Interviewer: The target is an acylphosphatase from Verrucomicrobiota.

Target sequence: MWVGGVEDWREKGQNCGMVAKRISYRGKVQGVGFRYSVRQIAEGFTISGHATNQPDGTVEVFLQGDREEVEGMEKEIGVSHLAGFIREANGKEVESVPGLKGFQIQ

Starting nanobody, numbered sequentially along the chain: QVQLQESGGGLVQAGGSLRLSCTTSGFSISGYQSSWFRQAPGEEREFVGRISGQGHFTRYADSVKGRFTISRDNAKNTFYLQMNSLKTEDTAVYYCAAVRLLSGEMYWGQGTQVTVSS

This is the structural model for those sequences.
């Protein structure tokens, strides 16, 4: 029996490979809608996390989810309209955060 | 009046190919994940695959991986399902959907029949 809503099929296919990644974006990334655009990109992925302005002028993006989703979203950010704002991106796998849900701008 | 309309279904022999299109109106698909589902008579609706809003991430059900390819053309408000090496088990009504996962917003097409004969 098909159970409605996109969440039901996601749950059946998304239980393996949970990872977390922190990516520091340097460039013209503050004051240009960068964090909002990253959140809009997250609408297409099964991801939790946040995008945070840092005092040194960078934006930190935290992505948590299935490995394919995290790697796919990182790639999509880098090939999106945001690419022109990014001079440098440094990513690192990190420990996941228990209970994290949604995607917030900080 | 958001609308999605599938096309390209029909009868094909096993081993053949079909290309389905899903044309949208009333919104821009660039901000939406695009998905394909299918349902055979008497069976549950089954996930087939999805493509991210800018088209750089795809994921497929195991039953179709390697045979089906999803693509999109955001300028034409259209996304596609290329089906190769078709099997009789692929016989179903195919539905397209446009989805925003965080907000839960979802729109469905009406479906197109694909029939694969042996």
């Amino acid at each position: 029996m098909w159970v409605g809503g996109v969440e039901d099929w996601r749950e059946k296919g998304q239980n393996c490979g949970m990872v977390a990644k922190r990516i520091s974006y340097r460039g013209k990334v503050q004051g240009v809608g960068f964090r909002y655009s990253v959140r809009q990109i997250a609408e297409g992925f099964t991801i939790s996390g946040h995008a945070t302005n840092q005092p040194d002028g960078t934006v930190e993006v935290f992505l948590q989810g299935d490995r394919e989703e995290v790697e796919g979203m990182e790639k999509e950010i880098g090939v999106s309209h945001l690419a022109g704002f990014i001079r440098e991106a440094n990513g690192k796998e990190v420990e996941s955060v228990p209970g994290l849900k949604g995607f917030q701008i900080q | 009046q958001v609308q999605l309309q599938e096309s390209g279904g029909g009868l094909v022999q096993a081993g053949g190919s079909l290309r389905l299109s899903c044309t949208t109106s009333g919104f821009s698909i660039s901000g939406y994940q695009s998905s394909w589902f299918r349902q055979a008579p008497g069976e549950e609706r089954e996930f087939v695959g999805r493509i991210s809003g800018q088209g750089h991430f795809t994921r497929y059900a195991d039953s179709v991986k390697g045979r089906f390819t999803i693509s999109r053309d955001n300028a034409k408000n259209t996304f596609y399902l290329q089906m190769n090496s078709l099997k009789t088990e692929d016989t179903a009504v195919y539905y397209c959907a446009a989805v925003r996962l965080l907000s839960g917003e979802m729109y469905w097409g009406q479906g197109t029949q694909v029939t694969v004969s042996s």

All structures and binding changes here are computed predictions, not measurements.

What happens on changing the binder's leucine 102 to tyrosine?

Designer: Predicted affinity decreases sharply. In CDR3, Leu102 rests against the target's Arg39, Ala42, Glu43 and Phe103, and its backbone hydrogen-bonds to Glu43. The mutant cannot be placed reliably, perhaps because a larger, more polar ring fits this patch poorly.

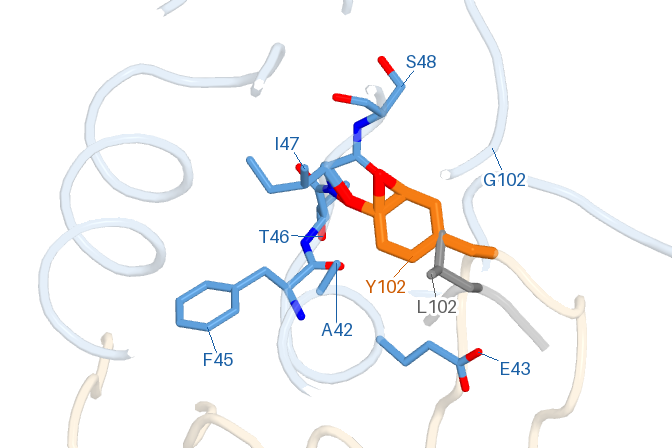
Leucine 102 to tyrosine, old side chain gray and new orange, with target residues including Ala42, Glu43 and Ile47 in blue. These views use one predicted model apiece and draw its polar contacts as dashes; some don't hold up in repeat predictions, and the text doesn't count them.

Interviewer: And arginine 100 to aspartate with leucine 101 to phenylalanine?

Designer: Predicted binding is much weaker. In CDR3, Arg100 lies against target Glu43, while Leu101 touches target Val6 and Phe45 and bonds backbone to backbone with Glu43. No dependable complex emerges. Charge repulsion or crowding could be responsible, but the pair does not separate them.

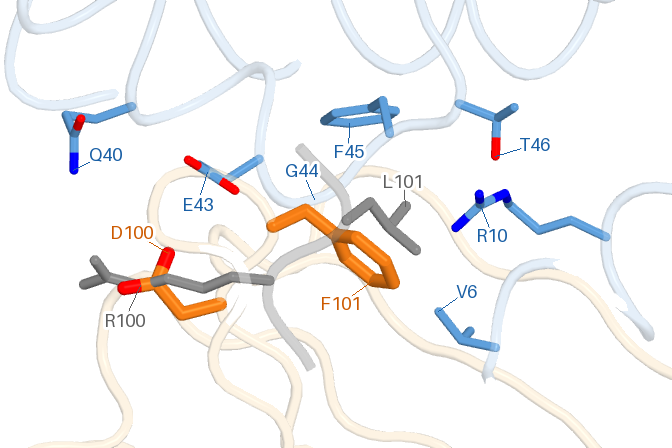
Arginine 100 to aspartate and leucine 101 to phenylalanine, overlaid on the earlier pose near target Val6, Glu43 and Phe45.

Interviewer: What about serine 103 to glycine?

Designer: A large predicted loss. Ser103 in CDR3 hydrogen-bonds to target Glu43 through its backbone. Glycine could do likewise, so the contacts do not explain why the mutant's placement becomes uncertain. Extra loop flexibility is one possibility.

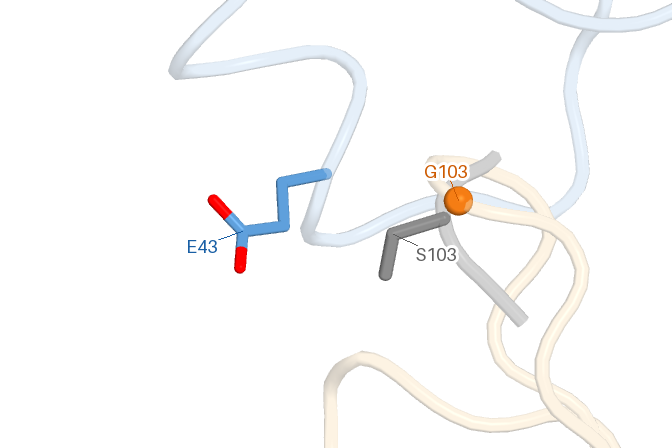
Serine 103 to glycine beside target Glu43.

Interviewer: Glycine 31 to glutamate, together with arginine 59 to asparagine?

Designer: Predicted affinity is far lower. Gly31 in CDR1 only grazes target Glu43, whereas Arg59 in CDR2 hydrogen-bonds to target Gln14 and forms a salt bridge with Glu69. The mutant has no trustworthy binding mode. Both substitutions make the binder more negative, which probably suits this acidic surface badly.

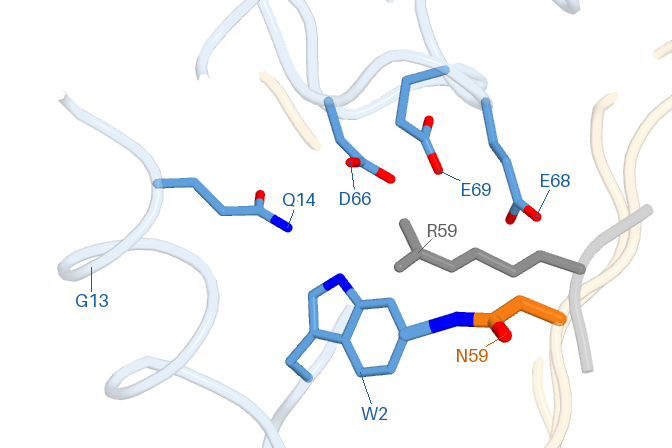
Arginine 59 to asparagine near target Gln14, Asp66, Glu68 and Glu69.

Interviewer: How do histidine 56 to leucine and arginine 100 to tyrosine fare?

Designer: Predicted binding is greatly reduced. His56 in CDR2 touches target Val79 and makes a backbone hydrogen bond to Glu76, while the binder's Arg100 meets target Glu43. Losing positive charge there may matter, but without a reliable structure neither substitution can be singled out.

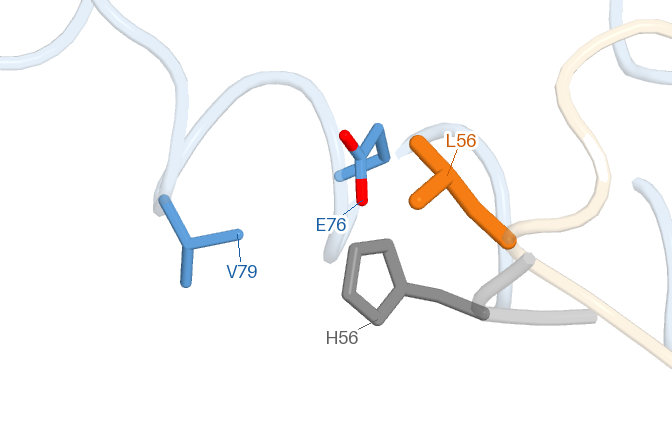
Histidine 56 to leucine near target Glu76 and Val79.

Interviewer: Serine 52 to isoleucine, plus leucine 101 to isoleucine?

Designer: Predicted affinity decreases steeply. Ser52 in CDR2 sits against target Phe45 and hydrogen-bonds to Glu76, and the binder's Leu101 also meets Phe45. The new contacts are uncertain. One substitution removes a hydroxyl, and both add branching near the backbone, which might disturb a close fit.

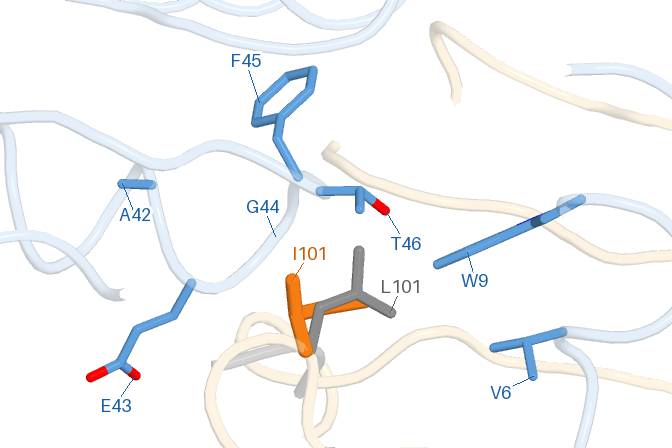
Leucine 101 to isoleucine near target Val6, Glu43 and Phe45.

Interviewer: What of glutamine 54 to leucine with methionine 106 to glutamate?

Designer: Predicted binding is stronger, and this mutant becomes the current lead. In CDR2, Leu54 keeps glutamine's packing and backbone hydrogen bond with target Glu76 and also reaches Ser80. In CDR3, Met106 rests on target Val6, whereas Glu106 only brushes Gly5 and Val6. Framework Phe37 gains contact with target Trp2. Leucine's wider packing may help, though the credit belongs to the pair.

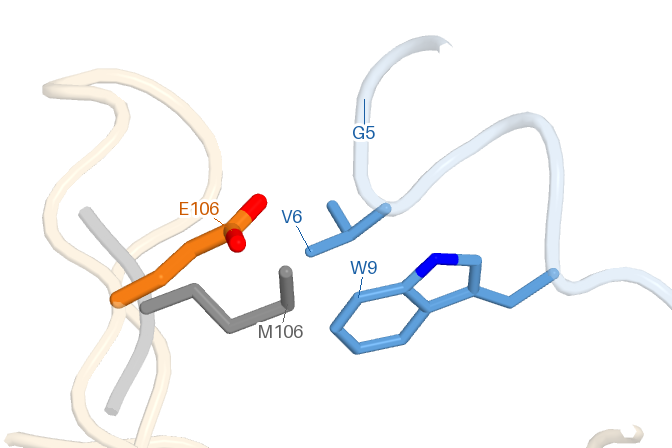
Methionine 106 to glutamate near target Gly5, Val6 and Trp9.

Interviewer: From there, glycine 53 to methionine?

Designer: Predicted affinity increases, so the substitution is kept. Gly53 in CDR2 offers a backbone hydrogen bond to target Glu76; methionine instead lies against Gln40 and Glu43. The binder's Arg50 gains a hydrogen bond to the backbone of target Gly44, although its Phe37 leaves target Trp2 and its His56 loses the bond to Glu76. Filling unused space plausibly outweighs those losses.

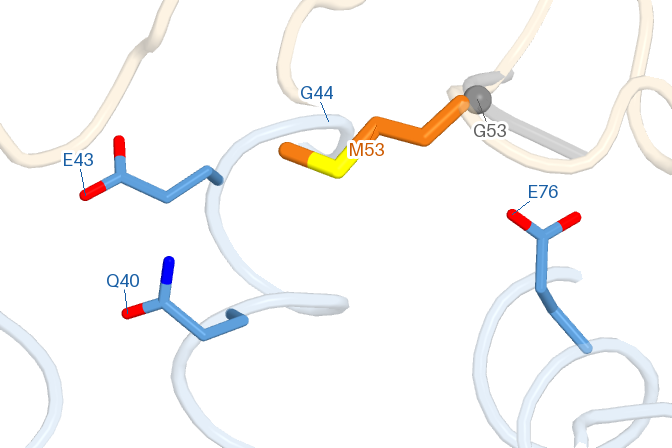
Glycine 53 to methionine near target Gln40, Glu43, Gly44 and Glu76.

Interviewer: What does leucine 102 to tyrosine do in this background?

Designer: Predicted binding is much weaker. Tyrosine keeps most of leucine's contacts and hydrogen-bonds to the backbone of target Ile47, but loses Arg39. Packing shifts elsewhere, and the binder loses both Arg50's bond to target Gly44 and a salt bridge from Arg100 to target Glu43. Accommodating the ring seems to unsettle other contacts.

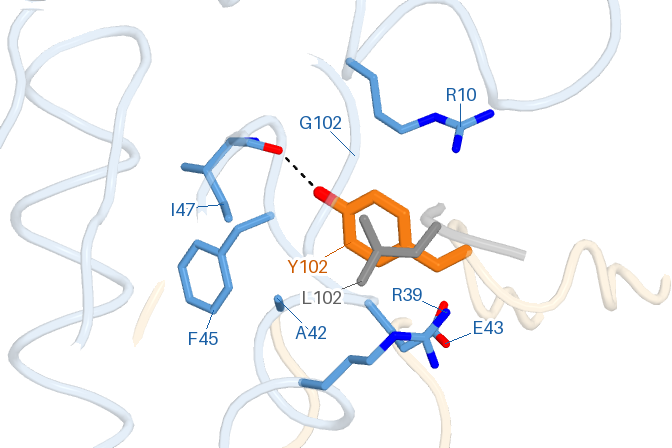
Leucine 102 to tyrosine near target Arg39, Glu43 and Ile47.

Interviewer: And serine 52 to glycine?

Designer: The predicted loss is large. Serine's contacts with target Phe45 and Glu76 disappear, and glycine makes no lasting replacement. The binder's Met53, Leu54 and Phe57 each lose an interaction too, suggesting that this serine organizes CDR2.

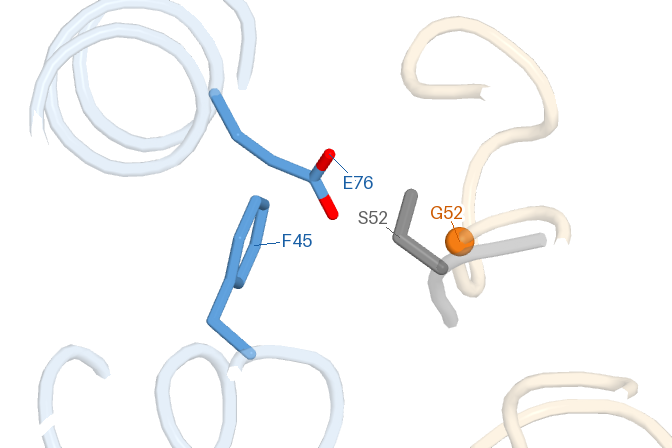
Serine 52 to glycine beside target Phe45 and Glu76.

Interviewer: Methionine 53 to arginine?

Designer: Predicted affinity is lower. Arginine trades methionine's packing against target Gln40 and Glu43 for a hydrogen bond to the Gln40 backbone, and binder Arg100 loses its salt bridge to Glu43. Even on an acidic surface, positive charge apparently does not make up for fit.

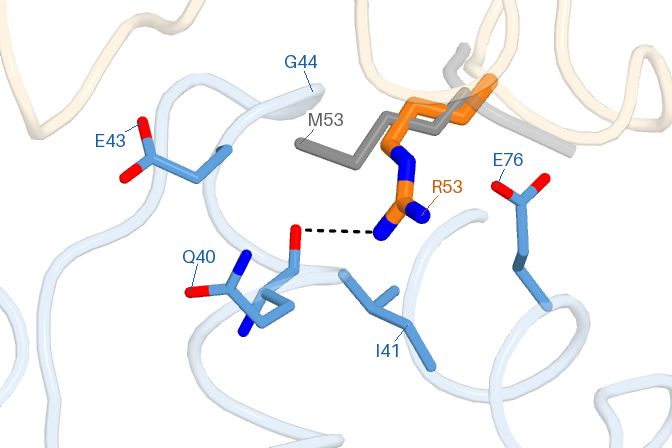
Methionine 53 to arginine near target Gln40 and Glu43.

Interviewer: How about leucine 54 to lysine?

Designer: Predicted binding is sharply reduced. Lysine retains the interactions with target Glu76 but loses Ser80, which glutamine also fails to reach. That hints at a preference for nonpolar packing, though it hardly accounts for so large a drop.

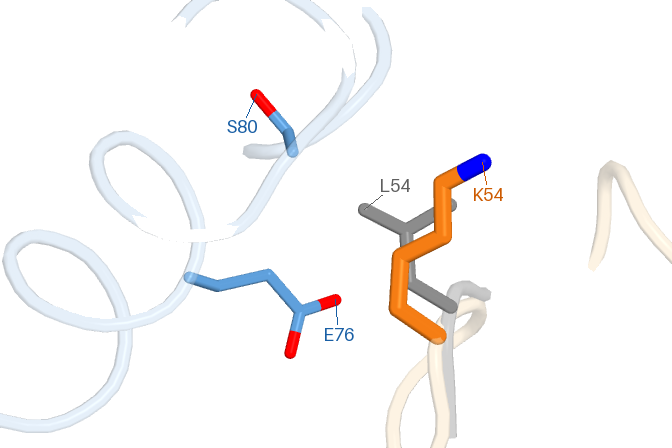
Leucine 54 to lysine beside target Glu76 and Ser80.

Interviewer: Serine 52 to arginine, combined with phenylalanine 57 to aspartate?

Designer: Predicted affinity decreases greatly. In CDR2, Ser52 meets target Phe45 and Glu76, while Phe57 covers target Phe45, Glu68, Glu69 and Gly72. The mutant finds no convincing position. Arginine may be too bulky, and aspartate would replace a broad ring with negative charge beside two glutamates.

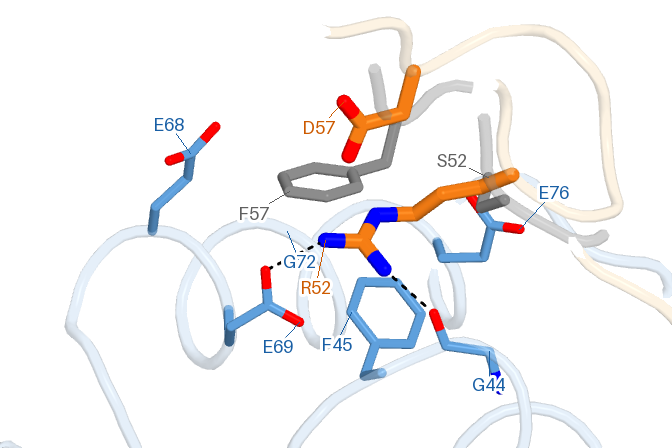
Serine 52 to arginine and phenylalanine 57 to aspartate near target Phe45, Glu68, Glu69 and Glu76.

Interviewer: What follows from serine 103 to aspartate?

Designer: Predicted binding is essentially unchanged, so the current lead keeps serine. Aspartate preserves the backbone bond to target Glu43 and adds a salt bridge with Arg39, but also presses its negative charge against Glu43. Attraction and repulsion may cancel.

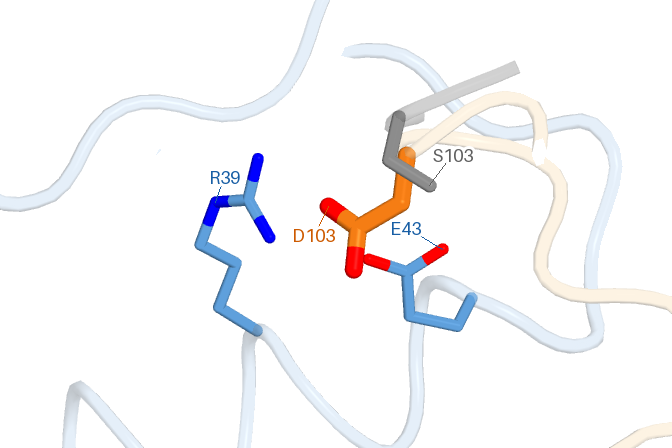
Serine 103 to aspartate near target Arg39 and Glu43.

Interviewer: And histidine 56 to serine?

Designer: A predicted gain, which the current lead takes on. Histidine here only leans on target Val79. Serine gives that up and hydrogen-bonds to target Glu76 through both backbone and side chain. A small hydroxyl donor seems well matched to that carboxylate.

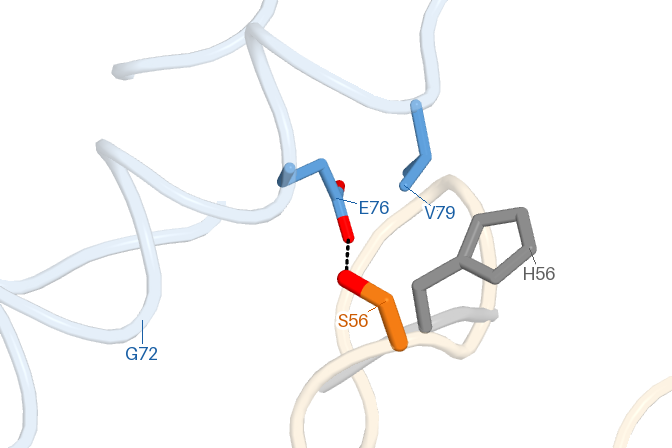
Histidine 56 to serine near target Gly72, Glu76 and Val79.

Interviewer: Methionine 53 to threonine with glutamate 106 to isoleucine?

Designer: Predicted affinity stays about level, and neither is kept. In the current lead, Met53 touches target Gln40 and Glu43 and makes a backbone bond to Glu76; threonine instead offers Glu76 a side-chain hydrogen bond. Binder Glu106 now touches target Gly5 and bonds to the Val6 backbone, whereas isoleucine simply rests against Val6. The exchanges could each be neutral or offset one another.

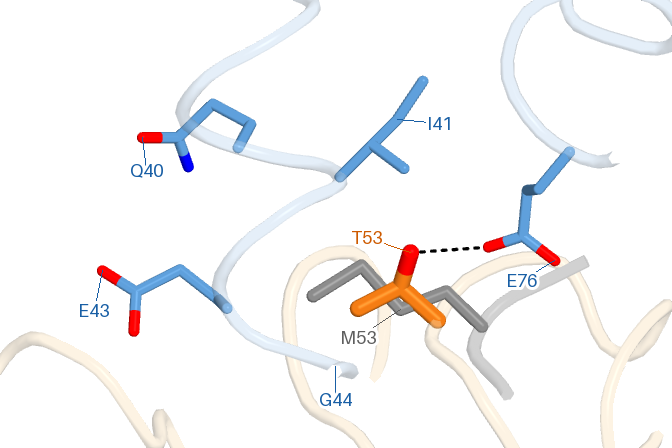
Methionine 53 to threonine near target Gln40, Glu43 and Glu76.

Interviewer: Leucine 54 to asparagine, along with arginine 100 to aspartate?

Designer: Predicted binding is far weaker. Binder Leu54 now lies across target Glu76, Val79 and Ser80, and binder Arg100 against target Glu43. The mutant's arrangement is unresolved, so lost nonpolar packing and repulsion from Glu43 are only possible explanations.

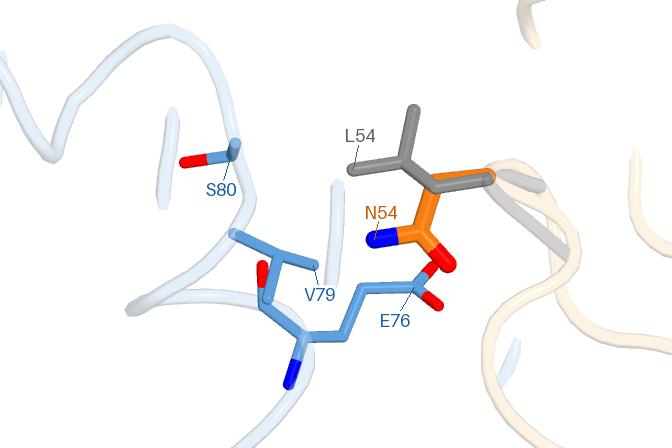
Leucine 54 to asparagine, overlaid on the earlier pose near target Glu76, Val79 and Ser80.

Interviewer: Which design comes out best overall?

Designer: The one carrying glycine 53 to methionine, glutamine 54 to leucine, histidine 56 to serine and methionine 106 to glutamate. Its predicted affinity is far higher than the start's, and its interface is modelled with confidence.

Final sequence: QVQLQESGGGLVQAGGSLRLSCTTSGFSISGYQSSWFRQAPGEEREFVGRISMLGSFTRYADSVKGRFTISRDNAKNTFYLQMNSLKTEDTAVYYCAAVRLLSGEEYWGQGTQVTVSS

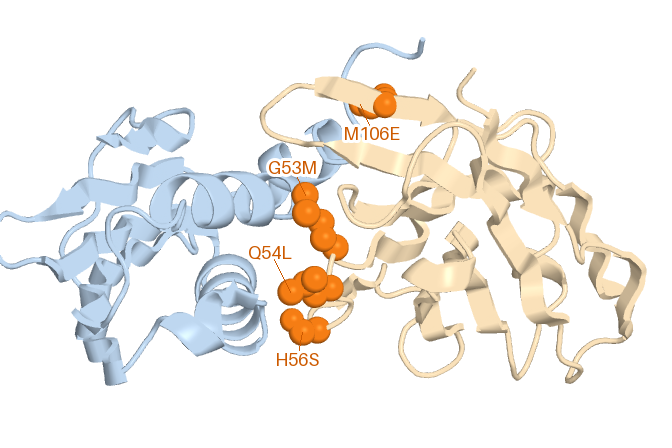
The whole final complex, target pale blue and binder pale orange, with side chains that differ from the start as orange spheres.

Interviewer: What does this target want from a binder?

Designer: The predictions favor a CDR2 that surrounds target Glu76 with hydrogen bonds, using small hydroxyl side chains at binder positions 52 and 56. They favor packing from methionine at 53 and leucine at 54, though threonine at 53 is tolerated alongside isoleucine at 106. The best design also keeps aromatic Phe57 against target Phe45, and its Arg50 and Arg59 paired with the acidic patch around target Glu69.

In CDR3, they favor retaining Arg100, Leu101 and Leu102, with serine or aspartate at 103, so that the loop's backbone grips target Glu43. Framework Phe37, Phe47 and Trp108 cover the target's Trp2, Val6 and Trp9, although no mutant probes those positions.

They disfavor glycine at binder positions 52 or 103, tyrosine at 102, arginine at 53 and lysine at 54. Every mutant removing Arg59 or Arg100 also shows a large predicted loss, though always with a second substitution. Charge appears useful only where it leaves the packing and backbone hydrogen bonds intact.